The starting design is an 85-residue helical minibinder that lays its second and third helices against a phospholipase A2.

Target sequence: MIMVKIYGRYCGPGWTAGKARAAKDTPKKAFFAVKPIDALDNACRSHDWRCKRDGGCTSNSDRLLANAADKVAKDPSESRETRIAARVIRDGIMIASRIRLE

Starting binder: DEEFSDEELLLKLLYEAKQTVEELIAKSGKNPKALKKFFKELVRYALESFEFFKSNGSSREEILQFLKFLAEQIEIFLKAAKKLQ

Co-folded model of the target and the binder:
Amino acid sequence: MIMVKIYGRYCGPGWTAGKARAAKDTPKKAFFAVKPIDALDNACRSHDWRCKRDGGCTSNSDRLLANAADKVAKDPSESRETRIAARVIRDGIMIASRIRLE
Amino acid sequence: DEEFSDEELLLKLLYEAKQTVEELIAKSGKNPKALKKFFKELVRYALESFEFFKSNGSSREEILQFLKFLAEQIEIFLKAAKKLQ
């Protein structure tokens, strides 16, 4: 699995609890050992956890992350860096979801 | 080994993918609007992500990991697009 940190401690393929590792390979204790840095990162953690528990990501889990990221991307009270990261996360998860369904 | 910059590698990857998409459209003709739209979204995502990594001060190694991930996603997309045509 290719591991890419996008943001925070949970956002990115194979980026779990601040380390380059897949959520499926991260025991529950280690998975929750660190706190997300903000609401966007918490949405990524929630998505990782759901995919781990379900044995894979679903269109529903992907849509929930995309919606949370979209809200952050469009929130003018967020920093420019966070809004850009949110767009990357939103677009990335929707592309992955679309490819997974094909 | 480091003959190309990160940006050159990205552009080369996207150009090669574009050529494959155009070939699929020319051969099939079936549902070209959906394929074109998704590829445009993929390109936008790739460019947006690359700029994000550059502005964030990401190392060459981190950017290369993203490019490898992107290449994998493009390959899956093109294989799926070929089947659906």

Binder helix 2 follows a target helix. Its Phe38, Leu42 and Tyr45 gather around target Ile95, its Glu48 forms a salt bridge with target Arg87, and its Phe52 sits among target Ile6, Ile84, Ala85 and Val88. Binder helix 3 reaches from the target's N-terminal loop, at Ile2 and Val4, across to target Ile99 and Glu102. All structures and outcomes here are computed predictions, so real binding may differ.

Trial 1 makes p.Asn56Val in binder helix 2, and the design ranks higher than the start. The asparagine only grazes target Glu81, whereas valine rests against it. A branched, nonpolar side chain probably fits the carbon portion of the glutamate better than a polar amide does. The mutation is kept, and this design becomes the baseline, the running best on which further mutations are made.

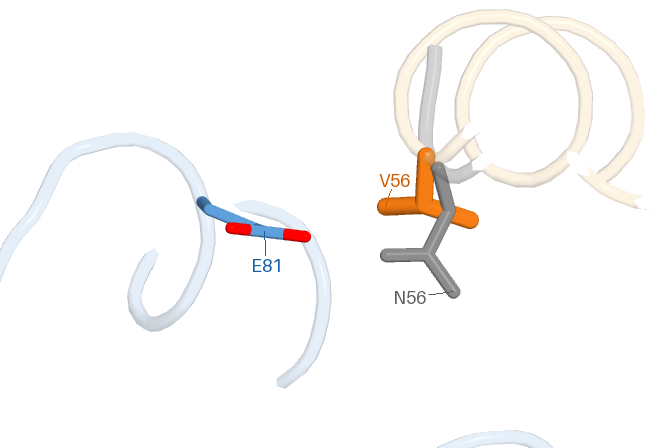
The p.Asn56Val mutation beside target Glu81, with the old side chain in gray, the new one in orange and the target in blue. Throughout, dashed lines are the polar contacts of just the one model drawn; the text goes by what most predictions agree on, which may be fewer bonds.

Trial 2, p.Phe38Lys in helix 2, scores far below the baseline. The phenylalanine ring lies against target Ile95, Arg98 and Ile99, and with lysine the binder can no longer be placed reliably. The likely problem is twofold: two isoleucines lose their hydrophobic cover, and a positive charge arrives beside an arginine.

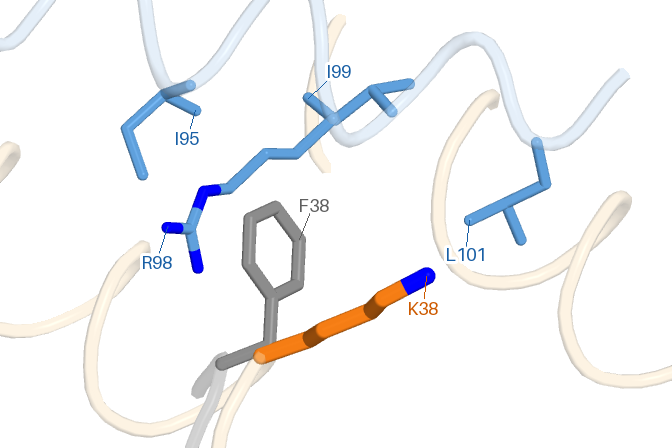
The site of p.Phe38Lys, with target Ile95, Arg98, Ile99 and Leu101.

In trial 3, p.Glu72Gln leaves the ranking about where it was. Both side chains lean on target Ile2 from helix 3. They are nearly the same shape, which presumably matters more to an isoleucine than their charge. The baseline keeps Glu72.

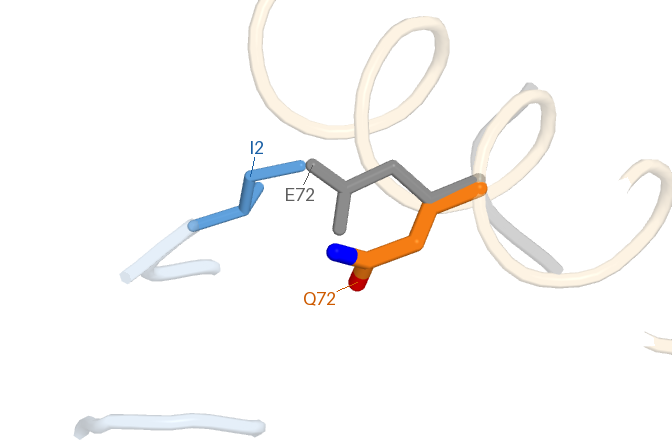
A close-up of p.Glu72Gln next to target Ile2.

Trial 4 introduces p.Leu42Phe and scores about level with the baseline. In the baseline, this helix 2 leucine only brushes target Ile95, and the larger ring makes fuller contact. Binder Phe38 and Tyr45 already meet that isoleucine, so there may be little left to gain by covering it further. Leu42 stays.

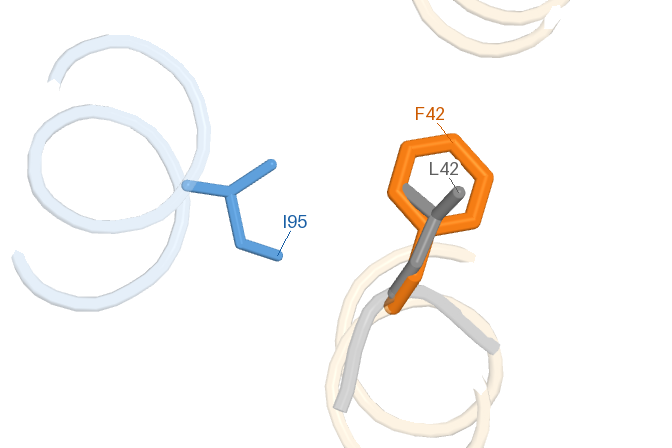
The p.Leu42Phe mutation with target Ile95.

Trial 5 pairs p.Val56Ala with p.Ile76Leu, with no clear change in predicted binding. Alanine gives up the valine's steady contact with target Glu81, while leucine in helix 3 meets target Ile99 as the isoleucine does. Either both effects are small or they offset each other, and the pair cannot distinguish these possibilities. Neither is carried forward.

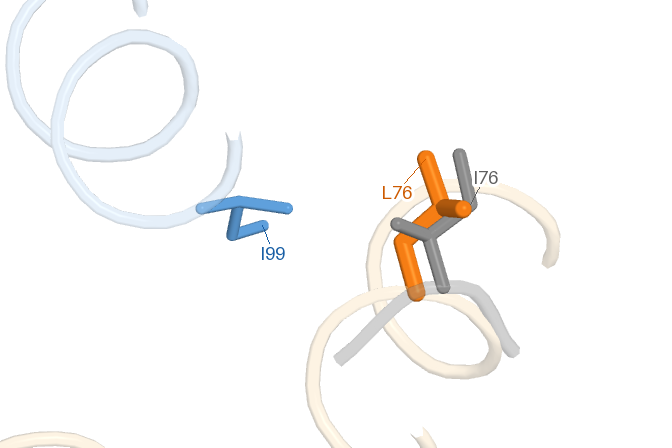
The p.Ile76Leu mutation beside target Ile99.

Trial 6 combines p.Phe66Gln and p.Ala80Phe, and it ranks far lower than the baseline. Both lie in helix 3, where Phe66 lightly touches target Val4 and Ala80 sits against target Glu102. The double mutant has no dependable docking arrangement, so its new contacts cannot be read. Losing the ring at 66 might weaken the binder's own core, or a ring at 80 might crowd the target, but neither mutation can be blamed alone.

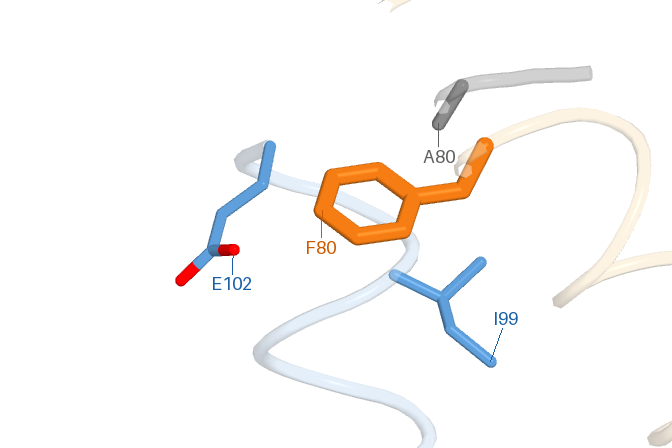
The site of p.Ala80Phe, with target Ile99 and Glu102.

With p.Val56Ile, trial 7 scores much the same as the baseline. Isoleucine preserves the contact with target Glu81, as one might expect of another branched hydrophobic residue. Elsewhere, binder Glu41 loses a salt bridge to target Arg98, and binder Gln73 loses contact with target Ile99. The extra carbon brings no net benefit, so valine remains.

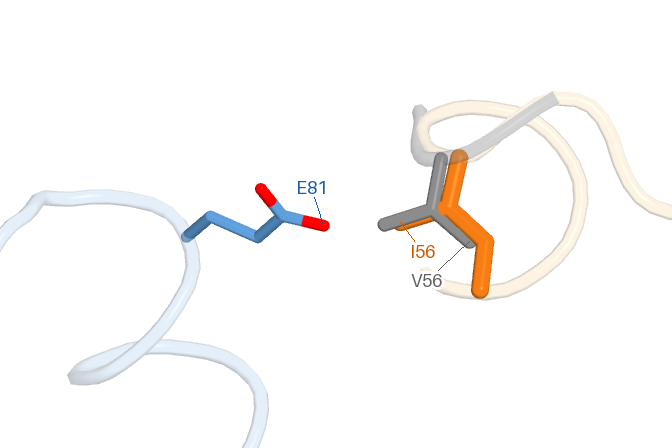
A close-up of p.Val56Ile at target Glu81.

Trial 8 makes p.Tyr45Phe and p.Phe69Tyr, which together are predicted to improve binding. In helix 2, Phe45 retains the tyrosine's contacts with target Asp91, Gly92 and Ile95 and adds Val88. In helix 3, Tyr69 meets the same target residues as the phenylalanine: Ile2, Val4 and Pro13. Removing the hydroxyl at 45 may let that ring settle onto a largely nonpolar stretch of helix, while the loop beside 69 may leave a hydroxyl access to water. The added contact is suggestive, but the credit belongs to the pair. Both mutations join Val56 in the new baseline.

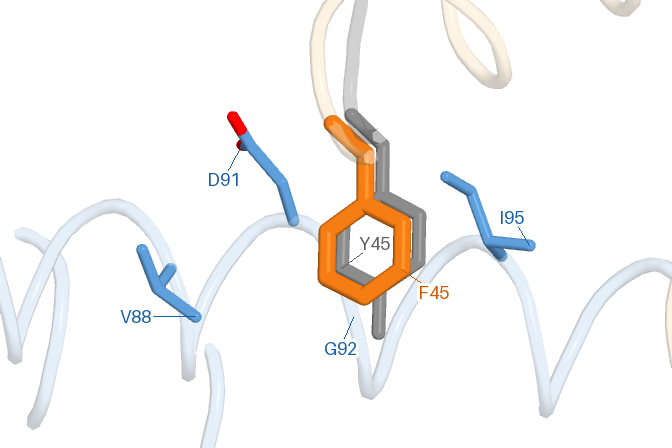
The p.Tyr45Phe mutation among target Val88, Asp91, Gly92 and Ile95.

Trial 9 tests p.Leu9Ile with p.Ala80Lys and ranks about even with this baseline. Position 9, in binder helix 1, has no lasting target contact with either side chain. Lys80 stays against target Glu102 and adds hydrogen bonds to the backbone of target Ile99 and Arg100, while binder Gln73 loses its contact with Ile99. Hydrogen bonds at the edge of an interface compete with water, which may be why these bring no clear gain. Neither mutation is kept.

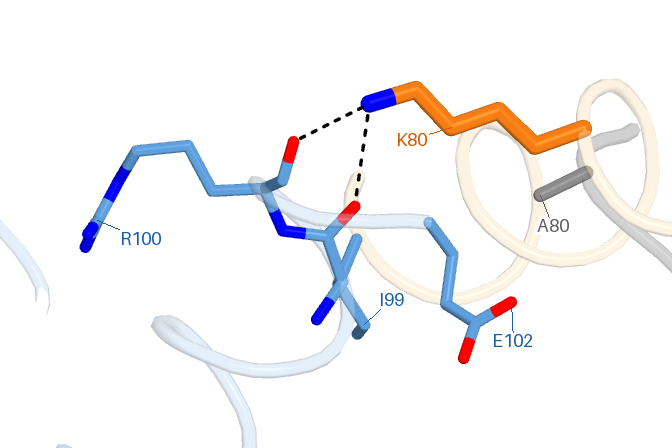
The p.Ala80Lys mutation with target Ile99, Arg100 and Glu102.

In trial 10, p.Glu62Arg and p.Gln65Asn, both in helix 3, are predicted to impair binding. Glu62 has no stable target contact, whereas arginine lies along target Lys5 and hydrogen bonds to the backbone of Lys5 and Ile6. Meanwhile, the hydrogen bond from binder Gln65 to the backbone of target Met3 disappears, and asparagine only skims target Ile2, Met3 and Val4. Binder Phe66 also comes away from Val4. Asparagine is one carbon shorter than glutamine and plausibly cannot reach the same backbone partner, a loss the arginine's new bonds do not seem to repay.

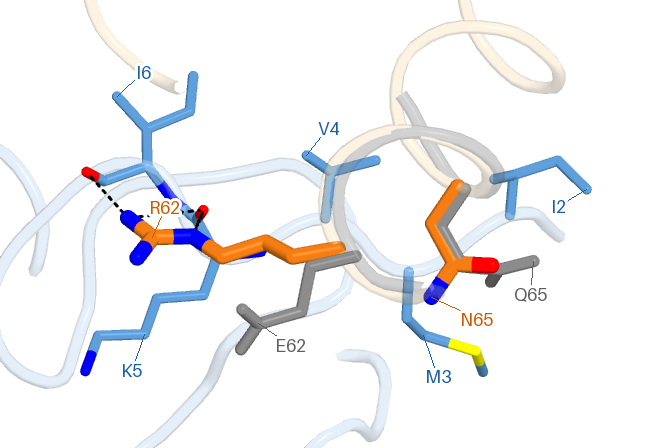
The p.Gln65Asn and p.Glu62Arg mutations along target Ile2, Met3, Val4, Lys5 and Ile6.

Trial 11 makes p.Phe52Asp in helix 2 and scores far below the baseline. Phenylalanine fills the hydrophobic patch formed by target Ile6, Ile84, Ala85 and Val88. Aspartate retains only Ile84 of these and forms a salt bridge with target Arg87, and the binder shifts. Binder Phe38 trades target Ile95 and Ile99 for Glu102, binder Phe53 moves from target Ile6 to Ile84, and binder Lys37 ends up near the similarly charged target Arg98. A salt bridge appears to be poor compensation for a ring that helps hold the whole helix in register.

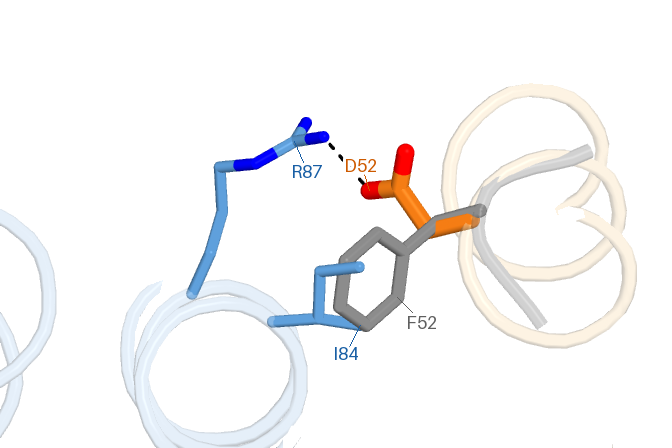
The p.Phe52Asp mutation with target Ile84 and Arg87, with the old binder overlaid on the new pose.

Trial 12, p.Phe53Tyr, makes little difference to the ranking. This helix 2 residue exchanges its nonpolar contact with target Ile6 for a hydrogen bond to the backbone of target Lys5, and binder Gln65 gains a contact with target Ile2. It looks like a roughly even trade, and the baseline keeps Phe53.

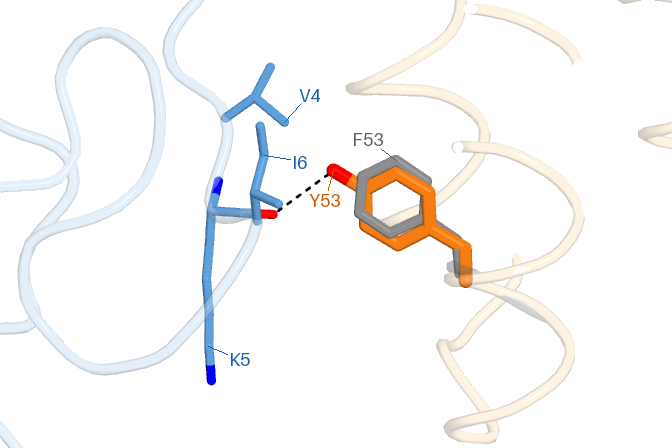
A close-up of p.Phe53Tyr near target Val4, Lys5 and Ile6.

Trial 13 takes p.Ala80Lys alone, and it scores on a par with the baseline. Lysine again keeps the alanine's contact with target Glu102 and bonds to the backbone of target Ile99 and Arg100. This suggests that the helix 1 mutation in trial 9 is not masking a benefit from the lysine. Ala80 stays.

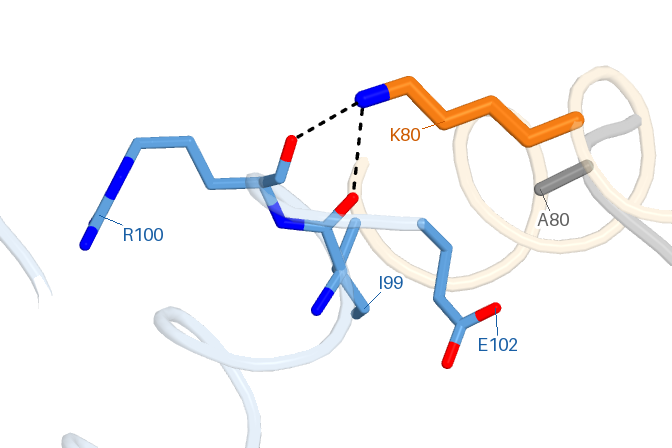
The p.Ala80Lys mutation beside target Ile99, Arg100 and Glu102.

In trial 14, p.Phe52Asn ranks lower than the baseline. Asparagine still meets target Ile84 and Val88 but lacks the ring's contacts with Ile6 and Ala85. The penalty is smaller than with aspartate, which suggests that losing hydrophobic bulk is costly in itself and that putting a charge in this patch adds to the cost.

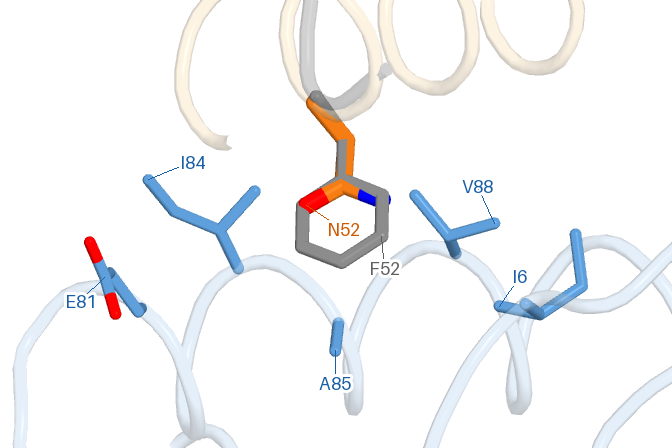
The site of p.Phe52Asn, with target Ile6, Glu81, Ile84, Ala85 and Val88.

Trial 15 introduces p.Gln19Arg, and predicted binding is essentially unchanged. Neither residue makes steady contact with the target from this spot in helix 1, so the added charge probably has no partner there. It is not carried forward.

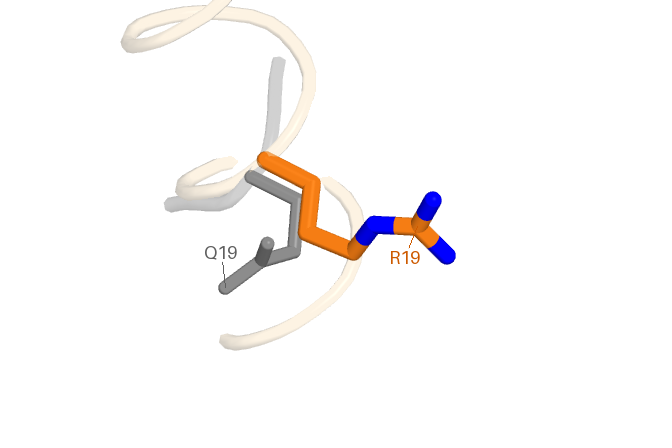
The p.Gln19Arg mutation, with no target residue close enough to draw.

With p.Ala80Arg, trial 16 ranks alongside the baseline. Arginine touches target Glu102, as alanine does, and adds a hydrogen bond to the backbone of target Ile99. Like lysine, it is a long, flexible residue whose bond may only just repay the cost of holding it still. The baseline retains alanine.

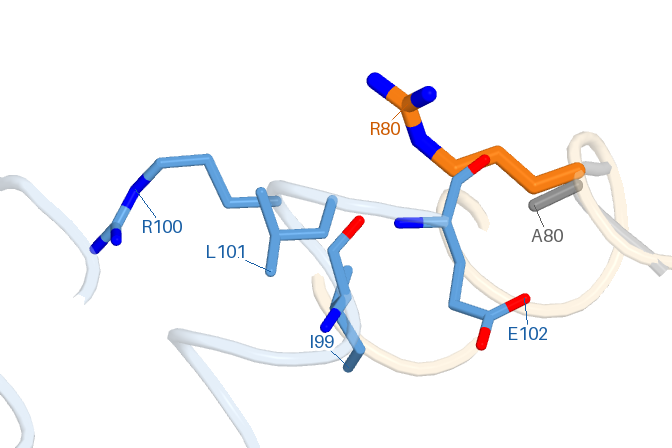
The p.Ala80Arg mutation with target Ile99, Arg100, Leu101 and Glu102.

Trial 17 makes p.Leu11Asn and scores about the same as the baseline. This helix 1 position has no persistent target contact before or after. Asparagine is generally less suited to helices than leucine, but no such cost shows in the ranking. Leu11 stays.

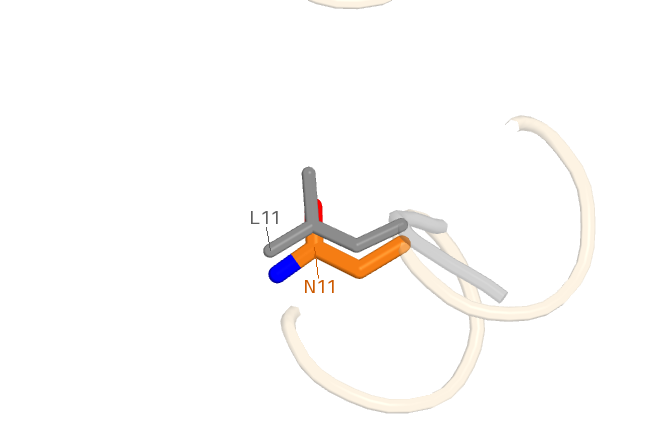
A close-up of p.Leu11Asn, with no target residue near enough to appear.

Trial 18 combines p.Gln65Asn with p.Leu70Phe in helix 3, and the pair scores below the baseline. Position 70 makes no steady target contact with either residue. Asn65 again gives up the hydrogen bond to the backbone of target Met3 and only grazes Ile2, Met3 and Val4. Binder Phe66 loses target Val4, and binder Gln73 loses target Ile99. Both trials containing Asn65 rank lower, which makes it the leading suspect, although it is never tested alone.

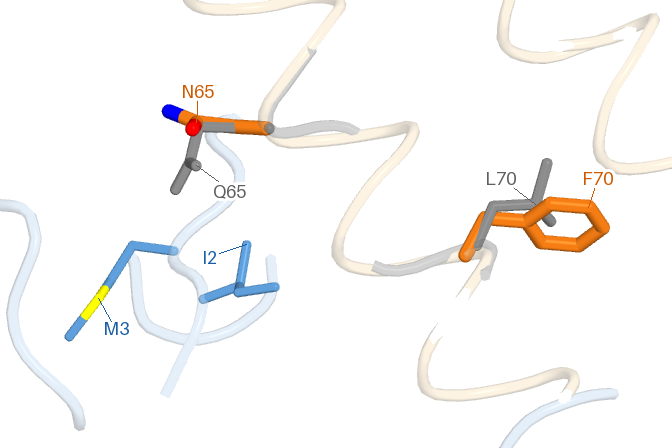
The p.Gln65Asn and p.Leu70Phe mutations with target Ile2 and Met3.

The best design overall is the one from trial 8, carrying p.Asn56Val, p.Tyr45Phe and p.Phe69Tyr. It ranks far higher than the start, and its interface is predicted with confidence.

Final binder: DEEFSDEELLLKLLYEAKQTVEELIAKSGKNPKALKKFFKELVRFALESFEFFKSVGSSREEILQFLKYLAEQIEIFLKAAKKLQ

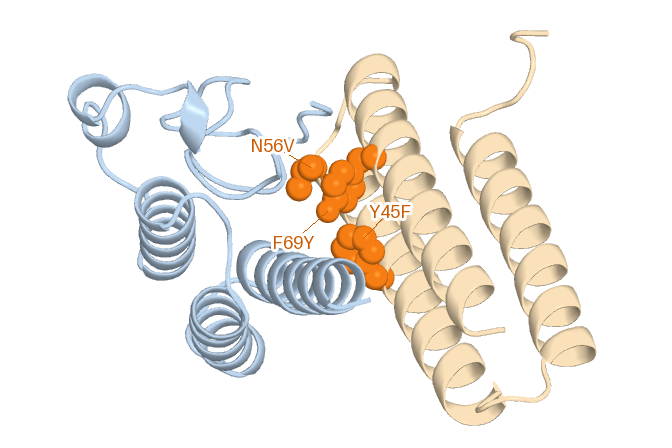
The whole final complex, with the target in pale blue, the binder in pale orange and the side chains that differ from the start as orange spheres.

Against this target, the predictions favor a row of aromatic side chains along binder helix 2. Binder Phe38 covers target Ile95, Arg98 and Ile99, and binder Phe52 occupies the patch of target Ile6, Ile84, Ala85 and Val88. These positions have the strongest case for large hydrophobic residues, since every polar or charged replacement tried there ranks lower. Between them, phenylalanine at binder position 45 is favored in combination with tyrosine at 69. At binder position 56, valine or isoleucine suits the contact with target Glu81, though alanine is tolerated when paired with Leu76.

On helix 3, the predictions favor keeping Gln65, which is long enough to bond to the backbone of target Met3, along with a ring at 69 against the target's N-terminal loop and an aliphatic residue at 76 against target Ile99. Extra backbone hydrogen bonds from binder positions 53 and 80, more bulk at 42 and the helix 1 mutations tried offer no clear gain. The changes to avoid are a positive charge at 38, a small polar or acidic residue at 52, the combination of Gln66 with Phe80 and, probably, a shorter side chain at 65.